The starting design is a 69-residue minibinder of three helices, modelled against a GCN5-related N-acetyltransferase from Desulfovibrionaceae. Nothing here is measured; every structure and outcome is a prediction.

Target: MDMIINEEIRPCDVREIHIISGVAPADVENILNMAAASGLFSSDAMMSAEDMAWDSAYGDGSETHTFLQATVNESGTEKTVGFICYGRIPHWTETYELYGIAVDPEFQRLGIGSALISEMKRQVTAGTGKRIFLETGASRAYENARLFYEANEFQLENRFHKHFVPSDGGIVYRLILESQESDLQYQ

Starting design: GLEEKRRAAERELNELLDFFEDLLRELPGDVAVLLHMHRRVIHIMRLARRQGVDLRGSPPVRRAARLFQ

Co-folded model of the target and the binder:
């Protein structure tokens, strides 16, 4: 009976979090408030989040990004406490980008961010994606975000070149999802 | 008018792509460079859309797609 796997995942934490796809128009303000409250969304990132959230709320299915929302039941009411936005990079084979992720500050350290990542991974895999990239900041303000991504199996991408240094020192991470180039025998 | 805004947005995008094309000549296939180019292209397209200009399918956007290979 090898059913005792590990103690990393607790049923109550995972089972209490629901992940839904999409954005209703009524959700947009809360999503943007969570992004702002994280302190990790630059002005450009906030503009992008706003545009993408409204595109999802009123979209006709032509948008290339996906929102997932994490909800919890609070006293009989479902409450959105986190989101993740990701999408396929046009013209790249089997490649996706994580555009943004935020969790309500009052609901942190309950596994919500990891649950959002896990559902994104399932959806990208179902879409035959093999890799997900993200960019985050290099400064001390982004240290916890970098640790979070590393804890969720993202690895630092070593292809950054010193001749191209973004003004805030952008750091690129990569997640490999299935059988991929890491196999020793590839062609 | 609107055509003038479109030409300005397309010019801005082409200038951006000139910069990234030069960088990619020195760093072919560099993931960080390609990712930054993608983000900057999307940013310009979003700014243009806020001004009523839809750049999807435009010549500079098709140029960007070719640089991704």
């Amino acid at each position: 009976m090898d059913m005792i796997i590990n103690e990393e995942i607790r049923p109550c934490d995972v089972r209490e979090i629901h992940i839904i796809s999409g954005v209703a128009p009524a959700d947009v303000e809360n999503i943007l408030n969570m992004a702002a409250a994280s302190g990790l969304f630059s002005s450009d990132a906030m503009m992008s989040a706003e545009d993408m959230a409204w595109d999802s709320a009123y979209g006709d299915g032509s948008e290339t990004h996906t929102f997932l929302q994490a909800t919890v039941n609070e006293s009989g009411t479902e409450k959105t406490v986190g989101f993740i936005c990701y999408g396929r990079i046009p013209h790249w084979t089997e490649t996706y980008e994580l555009y943004g992720i935020a969790v309500d500050p009052e609901f942190q350290r309950l596994g919500i961010g990891s649950a959002l990542i896990s559902e994104m991974k399932r959806q990208v895999t179902a879409g035959t994606g093999k890799r997900i990239f993200l960019e985050t900041g290099a400064s001390r303000a982004y240290e916890n975000a970098r640790l979070f991504y590393e804890a969720n199996e993202f690895q630092l991408e070593n292809r950054f070149h010193k001749h191209f240094v973004p003004s805030d020192g952008g750091i690129v991470y990569r997640l490999i999802l299935e059988s991929q180039e890491s196999d020793l025998q590839y062609q | 008018g609107l055509e003038e805004k479109r030409r300005a947005a397309e010019r801005e995008l082409n200038e951006l792509l000139d910069f990234f094309e030069d960088l990619l000549r020195e760093l072919p296939g560099d993931v960080a460079v390609l990712l930054h180019m993608h983000r900057r292209v999307i940013h310009i397209m979003r700014l243009a859309r806020r001004q009523g200009v839809d750049l999807r399918g435009s010549p500079p956007v098709r140029r960007a797609a070719r640089l991704f290979q």

The binder's second helix carries most of the interface. At one end, its Val31, Ala32, Leu34 and Leu35 settle against a hydrophobic patch formed by target Trp92, Phe133, Phe160 and Val172. Farther along, its Arg39 pairs with target Glu97 and Glu135, while its Arg49 and Arg50 reach an acidic target helix. The binder's first helix rests on target Phe164, and its third on target His91 and Trp92.

Does predicted binding survive glycine 29 to aspartate, histidine 36 to isoleucine and histidine 38 to valine intact? No, it weakens, and no reliable pose emerges. Isoleucine cannot reproduce the hydrogen bond from binder His36 to target Glu135, and valine may fall short of target Ile89 and Pro90, but no single mutation can be blamed.

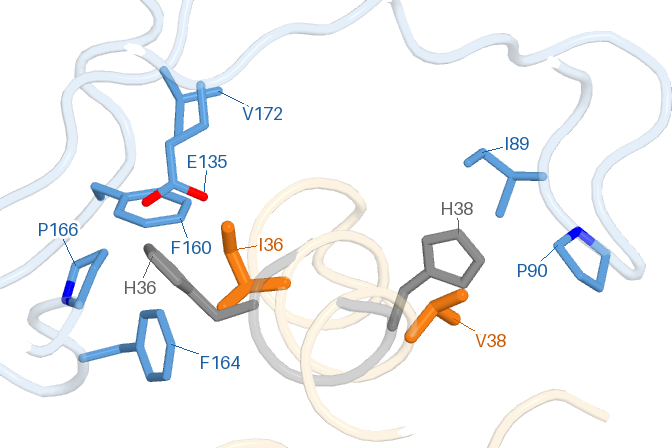
Histidine 36 to isoleucine and histidine 38 to valine, with old side chains gray, new ones orange, and target residues, including Ile89, Pro90 and Glu135, blue. In every panel, a dashed line is a polar contact in that particular model; the discussion ignores those that don't recur across predictions.

Can proline 28 to alanine, histidine 38 to aspartate and histidine 43 to arginine be regarded as beneficial? No, they are predicted to be detrimental, and the binder's placement becomes uncertain. Aspartate may be poorly suited to target Ile89 and Pro90, where histidine sat, and losing proline may loosen the binder's loop.

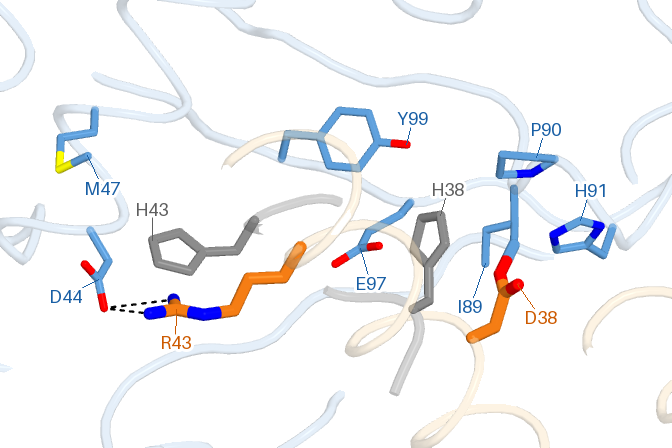
Histidine 43 to arginine and histidine 38 to aspartate, with target Asp44, Ile89 and Pro90.

Would leucine 23 to valine help or hurt the interaction? It helps in the prediction, giving the best design so far. The shorter side chain on the first helix gives up target Phe164. Meanwhile, binder Leu35 gains target Trp92, and binder Arg39 hydrogen-bonds to the backbone of target Leu98, suggesting that the second helix seats better.

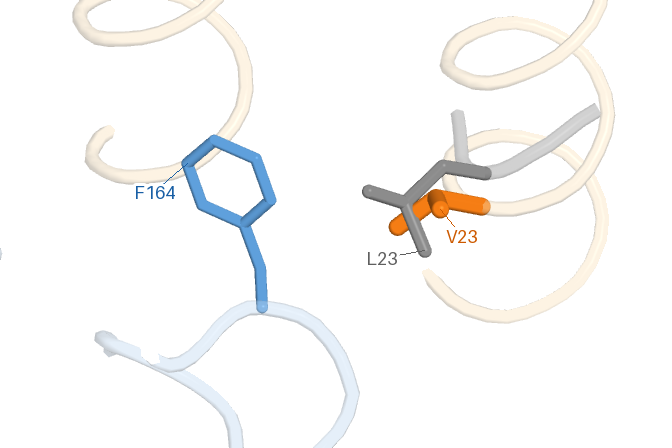
Leucine 23 to valine, with target Phe164.

With Val23 kept, is a design adding leucine 27 to tyrosine, leucine 34 to lysine and histidine 43 to aspartate likely to gain or lose affinity? It is predicted to lose. The first two positions keep their partners, target His161 and Trp92. Binder Asp43, however, leaves target Asp44 and only grazes Ser48, so repulsion between like charges may contribute.

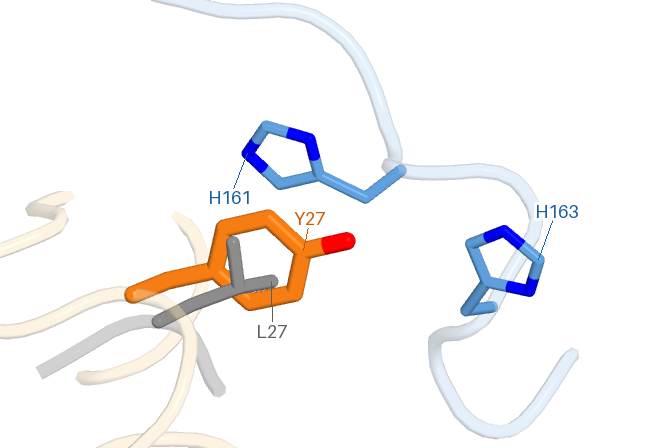
Leucine 27 to tyrosine, with target His161 and His163.

Imagine changing the best design so far only by alanine 32 to leucine and leucine 35 to isoleucine. How would its affinity compare? It is predicted to be far lower, with no dependable pose. Binder Ala32 had nestled against target Phe160 and Val172, and binder Leu35 against target Trp92 and Phe133. Reshaping both at once may spoil that fit.

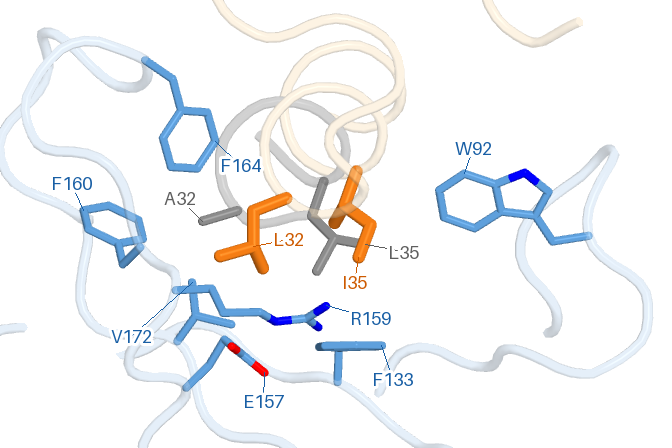
Alanine 32 to leucine and leucine 35 to isoleucine, with target Trp92, Phe133, Phe160 and Val172.

Is valine 31 to alanine a gain, a loss or neutral for binding? It is a large predicted loss, and the binder cannot be placed with confidence. Valine lies against the rings of target Trp92 and Phe133, and alanine's lone methyl group probably covers too little of them.

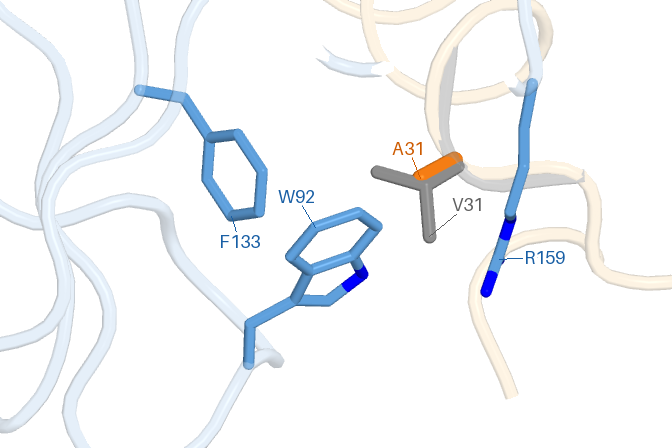
Valine 31 to alanine, laid onto the earlier design's pose, with target Trp92 and Phe133.

Does modelled binding survive alanine 32 to isoleucine intact? Yes, it stays about the same, and the mutation is not kept. Isoleucine retains target Val172 and trades Phe160 for Glu157 and His161. Binder Glu26 gains a salt bridge to target Lys162 while binder His36 loses its hydrogen bond to target Glu135, so the changes may cancel.

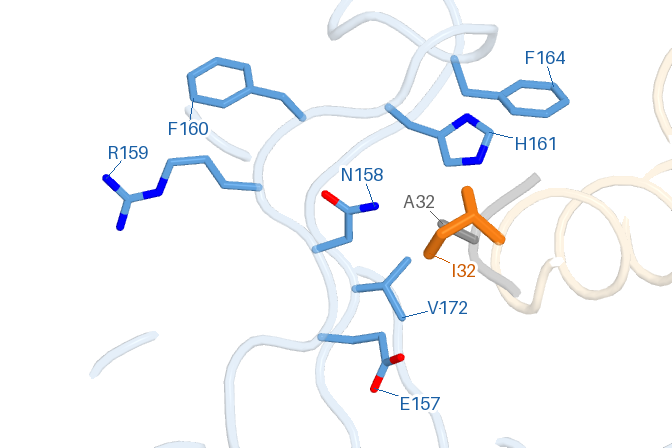
Alanine 32 to isoleucine, with target Glu157, Phe160, His161 and Val172.

Can arginine 46 to tyrosine with leucine 47 to arginine be considered beneficial? Yes, the pair improves predicted binding and is carried forward. Binder Tyr46 still lies against target Ser48, Asp51 and Met52, and adds a hydrogen bond to Asp55. Binder Arg47 keeps target Met47 and forms a salt bridge with Asp44. Both suit this acidic helix, though their shares cannot be separated.

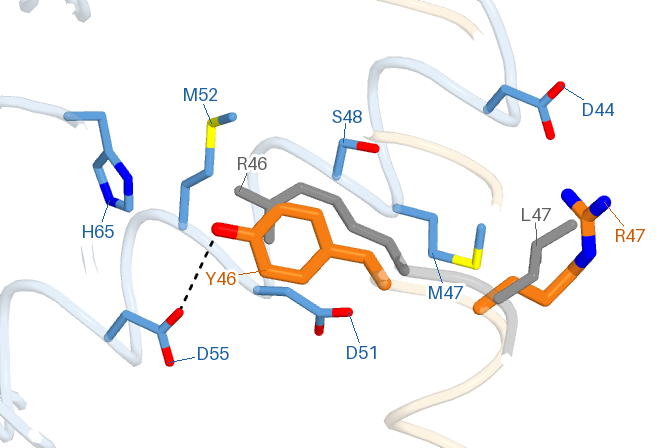
Arginine 46 to tyrosine and leucine 47 to arginine, with target Asp44, Met47 and Asp55.

Would arginine 49 to tryptophan help or hurt? It is predicted to hurt greatly. The salt bridge to target Asp55 disappears, and the bulky, uncharged ring finds no lasting partner. Positive charge appears to matter at this end of the second helix.

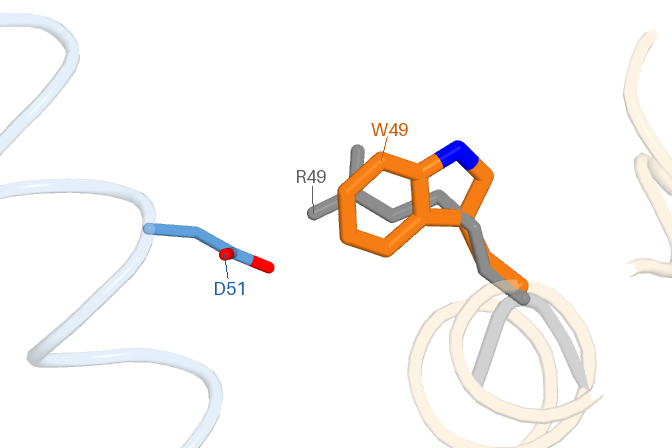
Arginine 49 to tryptophan, with the old binder laid onto the new pose and target Asp51 drawn.

Is valine 31 to methionine likely to raise or lower affinity? Probably neither: computed affinity holds, and valine stays. Methionine touches the same target rings, Trp92 and Phe133. Taken with the alanine design, this suggests that the position needs enough hydrophobic bulk but tolerates different shapes.

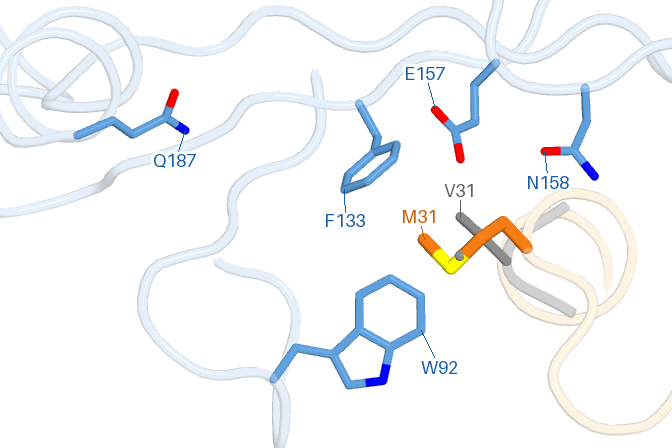
Valine 31 to methionine, with target Trp92 and Phe133.

Suppose the only mutation is arginine 50 to tyrosine. How would affinity compare with the best design so far? It is predicted to be much lower. Arginine forms salt bridges with target Glu50 and Asp51 and leans on Met47, whereas tyrosine holds none of them. The polar links from binder Tyr46 and Arg47 also vanish, so binder Arg50 may anchor its neighbours.

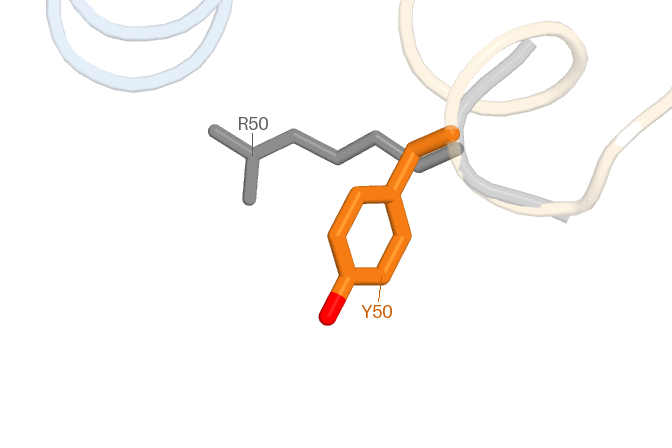
Arginine 50 to tyrosine, with the old binder laid onto the new pose.

Is histidine 36 to tyrosine with phenylalanine 68 to tryptophan a gain, a loss or neutral? It is a predicted loss. Binder Tyr36 touches target Phe164 and Pro166 but lacks the hydrogen bond to Glu135. On the third helix, Trp68 only brushes the target, losing the backbone hydrogen bond to its Trp92. Either larger ring could be responsible.

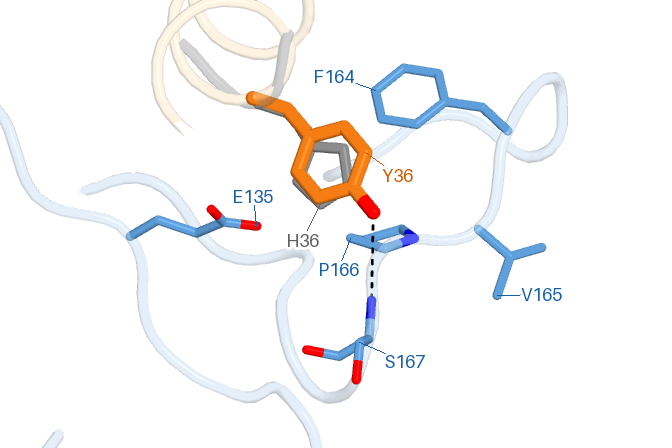
Histidine 36 to tyrosine, with target Glu135, Phe164 and Pro166.

Does predicted binding withstand valine 31 to threonine, leucine 35 to histidine and arginine 49 to asparagine? No, it weakens sharply, leaving no trustworthy pose. Two mutations put polar groups where the binder met target Trp92 and Phe133, and the third removes the charge that paired with target Asp55. Both ends of the interface plausibly suffer.

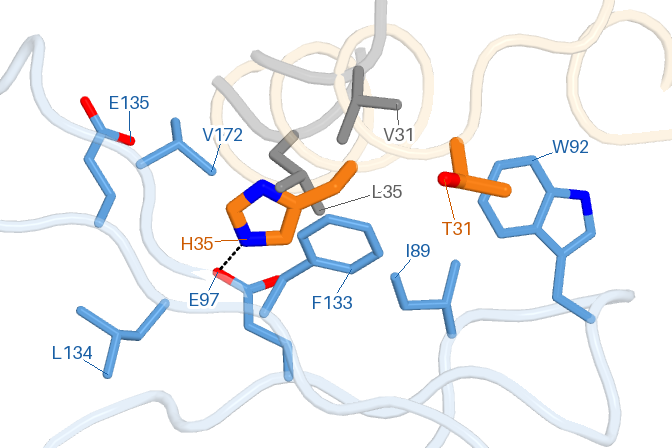
Leucine 35 to histidine and valine 31 to threonine, with target Trp92, Phe133 and Val172.

Can leucine 35 to isoleucine alone be regarded as beneficial? Yes, the predicted gain is large, and this becomes the best design so far. Isoleucine meets the same target Trp92, Phe133 and Val172, so its contacts do not explain the gain, though its branching may fit better. The earlier loss alongside binder Leu32 may therefore reflect that leucine or the combination, although positions 46 and 47 have also changed since.

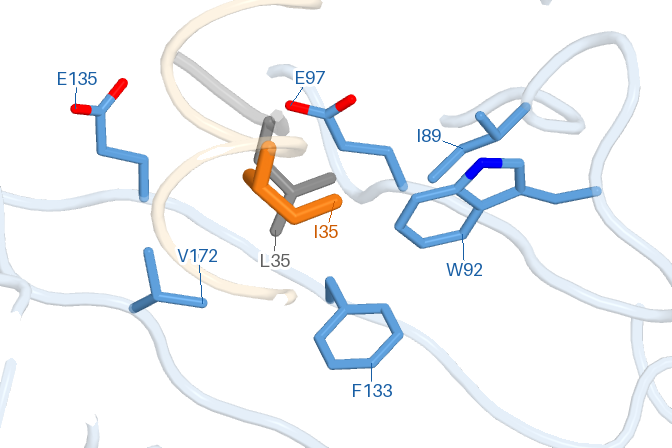
Leucine 35 to isoleucine, with target Trp92, Phe133 and Val172.

Would histidine 36 to serine, isoleucine 42 to arginine and phenylalanine 68 to methionine help or hurt? Together they are predicted to help, and all are kept. Binder Ser36 preserves the hydrogen bond to target Glu135 and touches Phe160. Binder Arg42 stays against target Tyr99 and adds a salt bridge to Glu97. Binder Met68 retains the backbone hydrogen bond to target Trp92 and also reaches His91. No one mutation can take the credit.

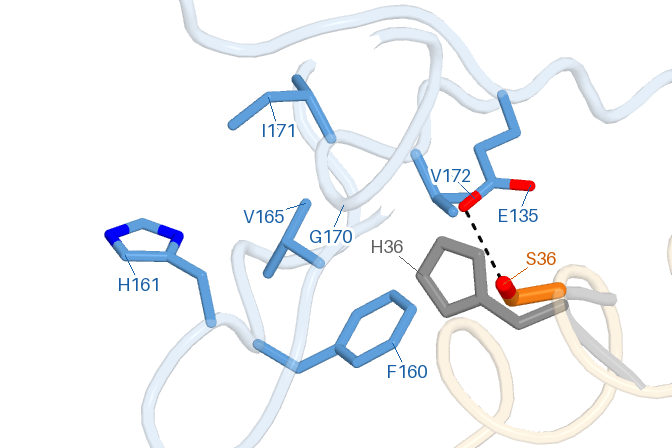
Histidine 36 to serine, with target Glu135 and Phe160.

This last design is the best overall, with predicted binding far better than at the start. It carries Val23, Ile35, Ser36, Arg42, Tyr46, Arg47 and Met68.

Final design: GLEEKRRAAERELNELLDFFEDVLRELPGDVAVLISMHRRVRHIMYRARRQGVDLRGSPPVRRAARLMQ

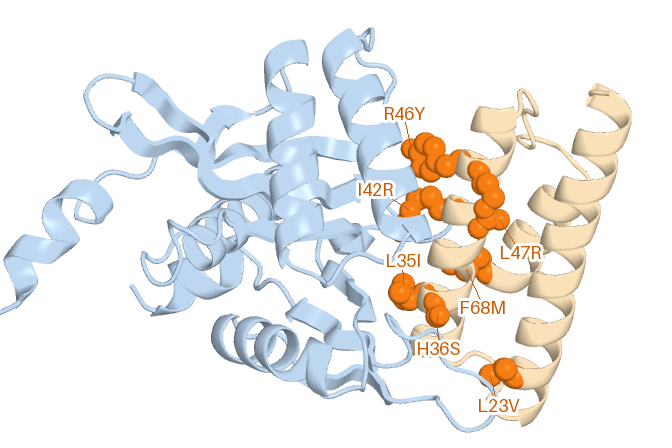
The final complex, with the target pale blue, the binder pale orange, and side chains that differ from the start as orange spheres.

The predictions favor a second helix that is hydrophobic at one end and positively charged toward the other. Against target Trp92 and Phe133, they favor valine or methionine at binder position 31 and isoleucine at 35, with alanine sufficient at 32. In the middle, the best design has a small hydrogen-bonding side chain at 36 and arginines at 39, 40 and 42, facing target Glu97, Glu135 and Asp168. Along the target's acidic helix, the favored set is binder Tyr46 with Arg47, Arg49 and Arg50. On the flanking helices, valine is preferred to leucine at 23, and methionine is accommodated at 68.

The clearest things to avoid are shrinking binder position 31 to alanine and replacing Arg49 or Arg50 with an aromatic residue. Combined mutations also argue, less firmly, against polar side chains on the hydrophobic patch, aspartate at binder positions 38 or 43, and leucine at 32.